# Designing a nanobody against ThiS

The target was the sulfur carrier protein ThiS from Pseudomonadota: MRNTAETAAGHIRVNGEERPVDGPLTVADLVAALDMTQRRIAVEINGRIVARSGFAHSVIVPGDRVEIVVAVGGG

The starting nanobody, numbered sequentially rather than by an antibody scheme, was: EVQLQASGGGLVQAGGSLRLSCAASGSIFKIHSMAWYRQSPGKERELVAKSDDEGNTYADSVKGRFTISNDAAKNTVDLQMNSLKPEDTAVYYCNALVDIPIDGEETLVRVWGQGTQVTVSS

Co-folded model of the target and the binder:
């Protein structure tokens, strides 16, 4: 049987670090999981910019590379 | 479009100094931070120095030798590199976190400049 920890499938990279995922999720889901919903952030998926208006419907799939950068000092 | 232009790289002997400069141009509402990264062959790109509203941040390997400074009026950031060592040899990239208009929406984005080669000979 196996709970084989299936580490090769179902991961994304966030800021260079691997993160297991159960399947596709939105940018909004990831931002909430990282406790960043109230922060001013820049988000890229595989080098493509995602504006905040797109967080709720921009999908991240296993294998994606996500970069999140937090703005300091507010705006 | 927003562009970053880096300059000031070159060849210098160990113990020498160089000053890198990076200028941001384009339709920018605000610059939140500007930073310098470097990448040596076969290694991952690493942060060297960053300037933002909380102050300046330096990699441990360059503290005391490198100084980042910004000029908000000119949208520039400079990196003064003193007491250079052969291990500082790398392509240096500037980076900025900026608010720009994308389709009428103020959008926070990260922008990279082209690299500038710094070579420190022993």

Every structure, gain, loss and unchanged result described here was computed, not measured.

1. The first variant combined H32D in CDR1 with V109A in CDR3. The binder's His32 had rested against target Ala71, and its Val109 against target Ile49. Predicted affinity was higher, and this became the current lead. The new Asp32 formed a salt bridge with target Arg40, while the smaller Ala109 still reached Ile49. Pairing an acid with the arginine probably helped, although the two substitutions were not tested separately.

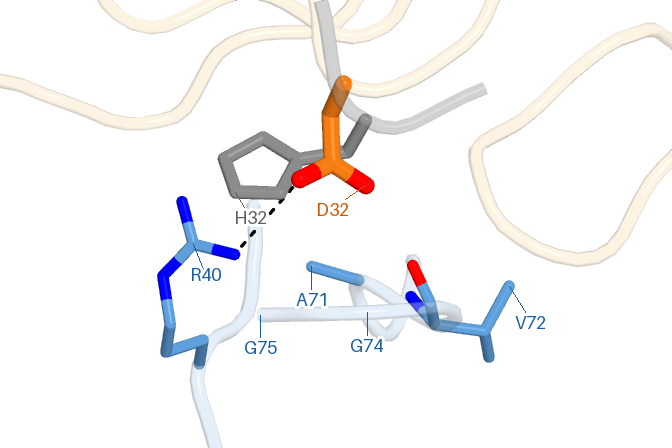
H32D beside target Arg40, Ala71 and Val72, with the old side chain in gray, the new one in orange and target residues in blue. Throughout, dashed lines are the polar contacts of just the one model drawn; only those that persist from model to model count as bonds in the text.

2. I102L and E105S both altered CDR3, where Ile102 touched target Ile49 and Glu105 hydrogen-bonded to target Ser53. The pair was predicted to stabilize the complex and was carried forward. Leu102 contacted both Ile49 and Ala51 of the target, and Ser105 kept a bond to the Ser53 backbone. Binder Asp103 and Thr107 also gained hydrogen bonds, to target Ser53 and Arg52 respectively. A differently branched hydrophobic residue and a shorter polar one may have let the loop settle closer.

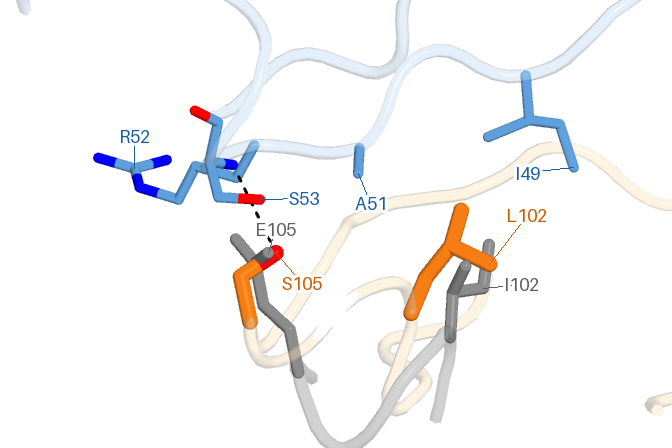
E105S and I102L with target Ile49, Ala51, Arg52 and Ser53.

3. D32Y, L102I and E106M came next. In the current lead, Asp32 engaged target Arg40, Ala71 and the Val72 backbone, Leu102 lay on target Ile49 and Ala51, and Glu106 grazed target Arg52. The result was a large predicted loss. The nanobody docked differently, with its Tyr32 against target Ala33 and its Ile102 lacking a consistent partner. Disturbing two contact patches at once may have undone the original fit.

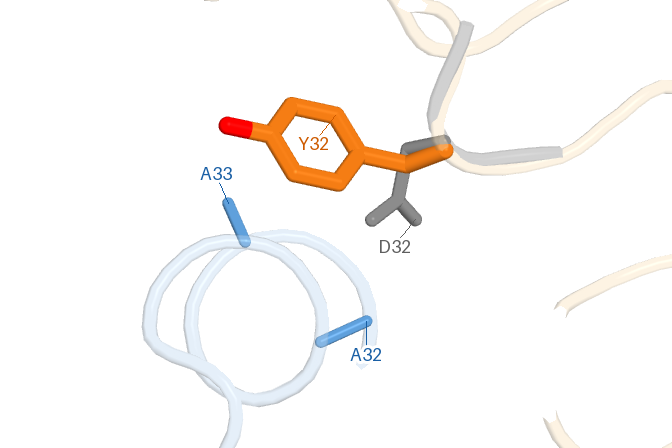
D32Y near target Ala32 and Ala33, with the old binder superimposed on the new pose.

4. D32H and S105E restored two starting residues, while E54R reversed a charge in CDR2. Asp32 had paired with target Arg40, Glu54 had touched target Val72, and Ser105 had bonded to target Ser53. Predicted affinity was lower. Glu105 still bonded to Ser53, but His32 made no lasting contact and Arg54 only brushed Val72. Binder Leu102 and Asp103 also left target Ala51. These losses apparently outweighed a new salt bridge between binder Arg110 and target Glu67.

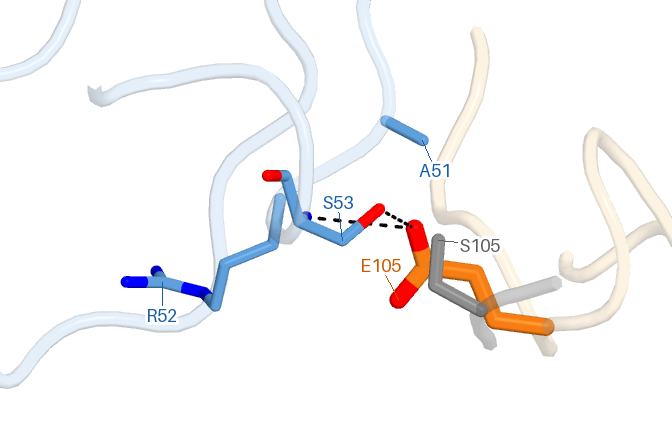
S105E with target Ala51, Arg52 and Ser53.

5. L102E and S105E placed two acids in CDR3, replacing the leucine on target Ile49 and Ala51 and the serine on target Ser53. They were predicted to destabilize the complex greatly. Glu102 scarcely reached Ala51, Glu105 had no stable partner, and the hydrogen bonds from binder Asp103 and Thr107 disappeared. Since Glu105 had contacted the target in earlier designs, the likelier problem was the charge at position 102, facing a nonpolar patch.

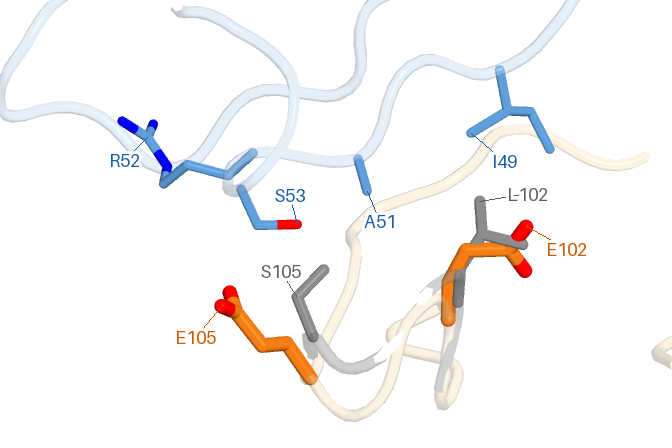
L102E and S105E with target Ile49, Ala51, Arg52 and Ser53.

6. This variant carried D52E, L102F and R110T. Asp52 had touched target Val72, Leu102 had covered target Ile49 and Ala51, and Arg110 had paired with target Glu44 while lying against Val69. Predicted affinity was far lower. The nanobody could not be placed reliably, so no new contacts could be read. Threonine cannot replace arginine's salt bridge, which is one plausible cause.

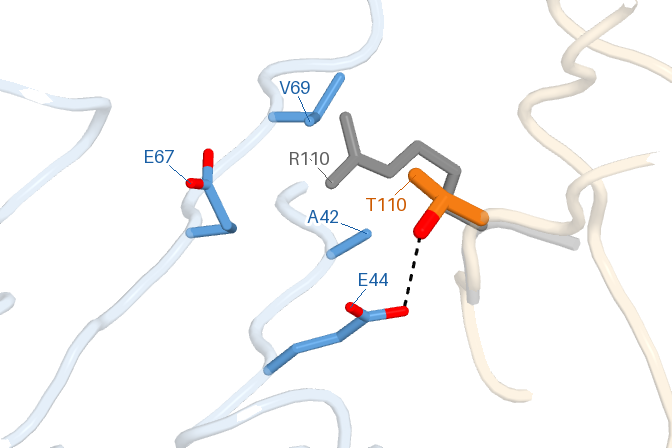
R110T with target Ala42, Glu44, Glu67 and Val69.

7. D52L and S105Q enlarged two binder residues, the aspartate on target Val72 and the serine bonded to the backbone of target Ser53. A large predicted loss followed. Leu52 still touched Val72, and Gln105 bonded to Ser53, though no longer to its backbone. Binder Glu54 lost Val72, and binder Leu102 and Asp103 lost target Ala51. The extra bulk may have pushed these neighbors off the surface.

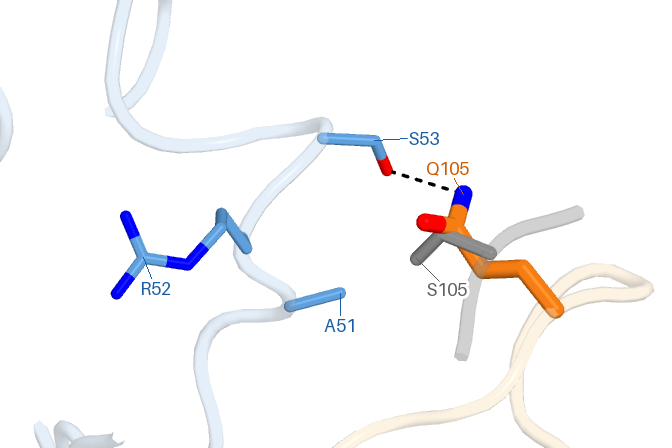
S105Q with target Ala51, Arg52 and Ser53.

8. S105T and A109T put threonines where the binder's serine met target Ser53 and its alanine met target Ile49. The pair was predicted to destabilize the complex severely, and no dependable binding mode emerged. Threonine branches close to the backbone, so it may have crowded either site.

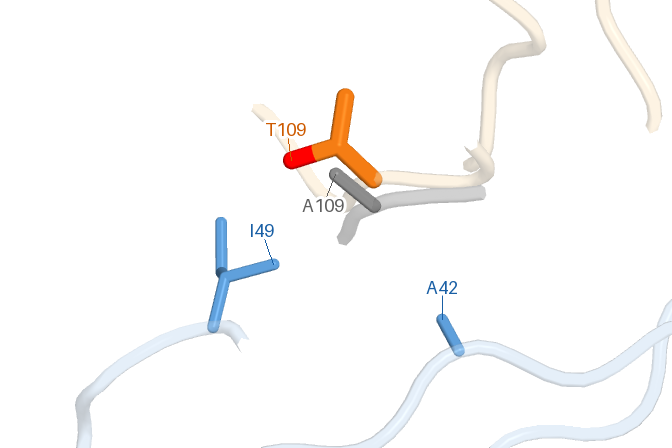
A109T with target Ala42 and Ile49.

9. E106W was paired with L108I. Glu106 had only skimmed target Arg52, whereas Leu108 sat among target Arg40, Ile41, Ala42 and Ala71. Predicted affinity was much lower. Yet Ile108 kept the same partners and Trp106 remained peripheral, while binder Ser105 lost its packing against target Ser53 and binder Arg110 gained packing against target Glu44. These small shifts did not explain so large a drop.

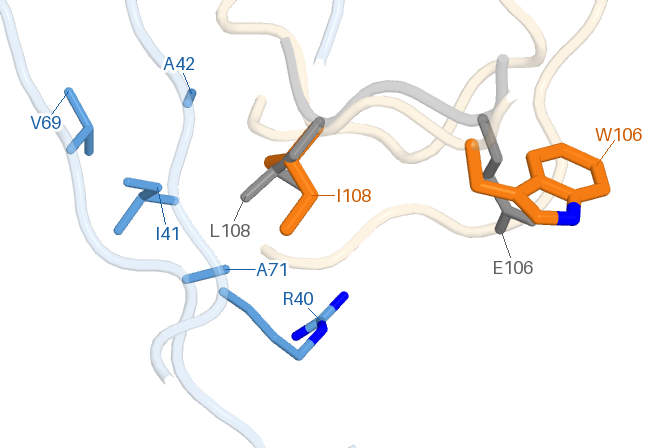
L108I and E106W with target Arg40, Ile41, Ala42, Val69 and Ala71.

10. K30Q and D53Y changed CDR1 and CDR2. Lys30 had held its positive charge near target Arg40, and Asp53 had lightly touched target Gly74. Predicted affinity was essentially unchanged, so the current lead stayed. Gln30 made no persistent contact, and Tyr53 lay against target Gly73 and Gly74. Removing a likely repulsion and adding contact with these glycines brought no evident net benefit.

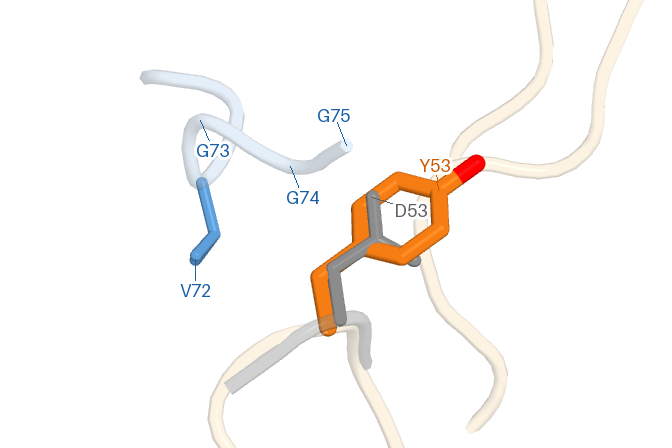
D53Y with target Val72, Gly73, Gly74 and Gly75.

11. K30M, E106I and R110N removed three binder charges: the lysine near target Arg40, the glutamate at the edge of target Arg52, and the arginine on target Glu44 and Val69. The predicted loss was large, and the docking was uncertain. As in variant 6, giving up the Glu44 salt bridge was a reasonable suspect, though Arg110 was never replaced alone.

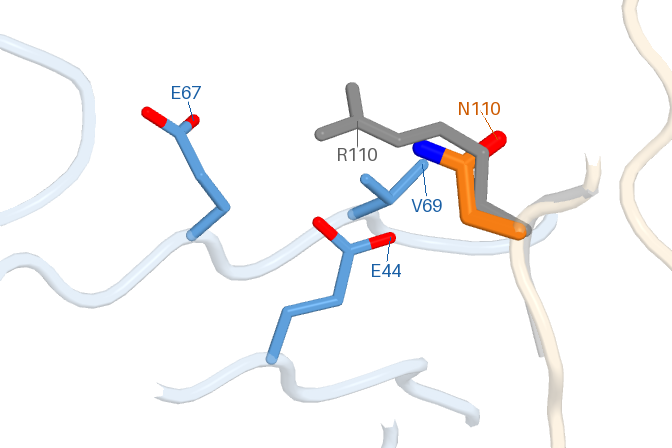
R110N with target Glu44, Glu67 and Val69, the variant overlaid on the earlier design's pose.

12. D52A, D99Y and P101E were tried together. Asp52 had contacted target Val72, Asp99 had formed a salt bridge with target Arg40, and Pro101 had no regular partner. This gave a predicted gain and became the current lead. Ala52 stayed on Val72, Tyr99 just brushed target Arg40 and Ala71, and Glu101 remained unengaged. Binder Asp32 also lost its Arg40 salt bridge, but it bonded to the backbone of target Gly73 and joined binder Ser33 against Val72. Meanwhile, binder Lys30 no longer sat close to Arg40. The smaller residue at 52 may have allowed a closer fit around the target's tail, making up for both lost salt bridges.

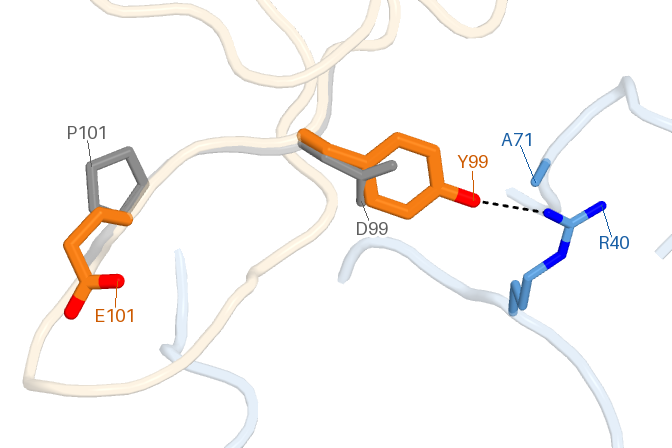
D99Y and P101E with target Arg40 and Ala71.

13. D32F and E106S were made on this new lead, in which Asp32 touched target Ala71 and Val72 and bonded to the backbone of Val72 and Gly73. Binder Glu106 still hardly met target Arg52. Predicted affinity fell sharply, with no trustworthy placement of the nanobody. A phenylalanine side chain cannot make those hydrogen bonds, which probably mattered more than changing the peripheral glutamate.

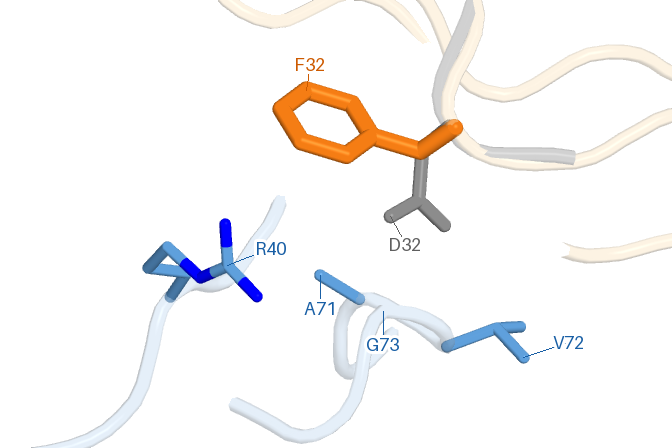
D32F with target Arg40, Ala71, Val72 and Gly73, the variant overlaid on the earlier design's pose.

14. D103N, S105R and A109W all fell in CDR3. Between them, Asp103 and Ser105 had held target Ala51 through Ser53, while Ala109 touched target Ile49. The trio was predicted to destabilize the complex strongly and left the binding geometry unresolved. Arginine and tryptophan may simply have been too big for the spaces they inherited.

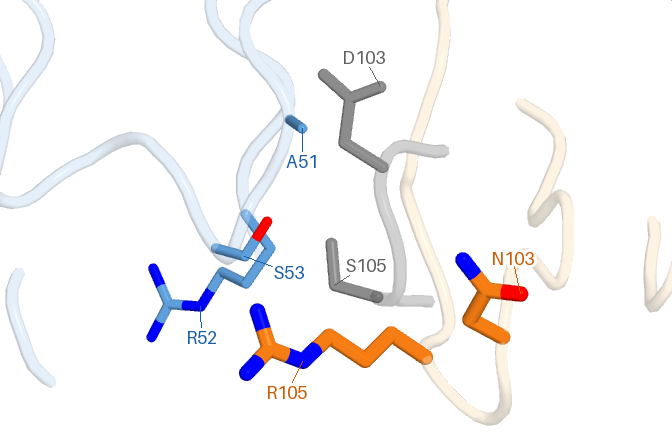
S105R and D103N with target Ala51, Arg52 and Ser53, the variant overlaid on the earlier design's pose.

15. D32N, E54T and A109S replaced the aspartate bonded to the target's tail, the glutamate now resting on target Gly73, and the alanine on target Ile49. Predicted affinity was far lower, and no reliable interface was available to show why. Asparagine may accept the backbone hydrogen bonds less well than a charged aspartate, and serine may be too polar beside Ile49.

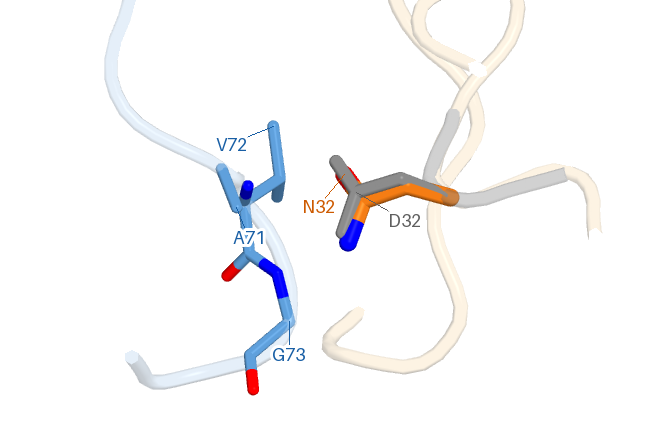
D32N with target Ala71, Val72 and Gly73, the variant overlaid on the earlier design's pose.

16. K50R, L97G and S105N affected three contacts: Lys50 on target Val72, Leu97 on target Val69, and Ser105 bonded to target Arg52 and Ser53. The outcome was a large predicted loss, without a well-defined complex. Glycine removes a hydrophobic side chain and loosens the backbone, which could have contributed, as could the larger residues at 50 and 105.

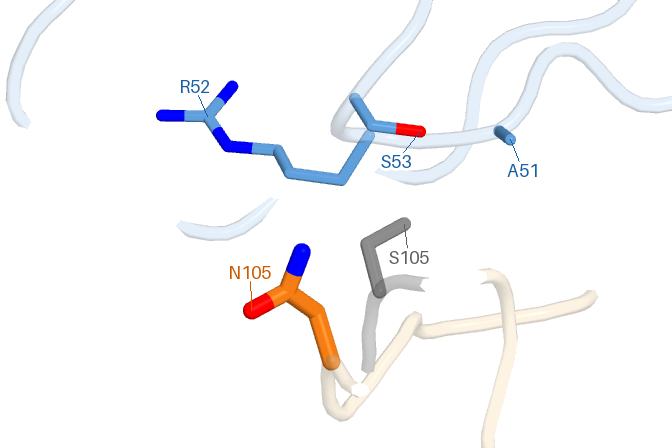
S105N with target Ala51, Arg52 and Ser53, the variant overlaid on the earlier design's pose.

The best design overall was variant 12, with far higher predicted affinity than the start and a confidently modelled interface. It carried H32D, D52A, D99Y, P101E, I102L, E105S and V109A: EVQLQASGGGLVQAGGSLRLSCAASGSIFKIDSMAWYRQSPGKERELVAKSADEGNTYADSVKGRFTISNDAAKNTVDLQMNSLKPEDTAVYYCNALVYIELDGSETLARVWGQGTQVTVSS

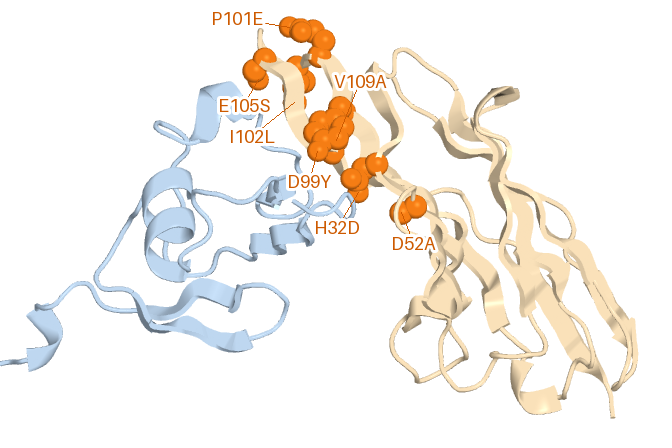
The final complex, with the target in pale blue, the binder in pale orange and side chains that differ from the start as orange spheres.

Against ThiS, the predictions favored a close fit at three patches, although substitutions always came in groups, so individual preferences remain inferences. At the target's tail, Ala71 to Gly73, they favored an aspartate at binder position 32 to accept backbone hydrogen bonds, with a small alanine at 52 beside target Val72. Along target Ile49 to Ser53, they favored nonpolar Leu102 and Ala109 in the binder, with its Asp103, Ser105 and Thr107 supplying hydrogen bonds. On the target's strands, the best design kept binder Leu97 and Leu108 for hydrophobic packing and binder Arg110 for its salt bridge to target Glu44. Salt bridges to target Arg40 appeared dispensable.

The predictions argued against binders with an aromatic residue at 32, a charge at 102, side chains larger than serine at 105 or alanine at 109, or no arginine at 110. Even conservative swaps appeared in variants with large predicted losses, suggesting that this surface is sensitive to a side chain's shape as well as its chemistry.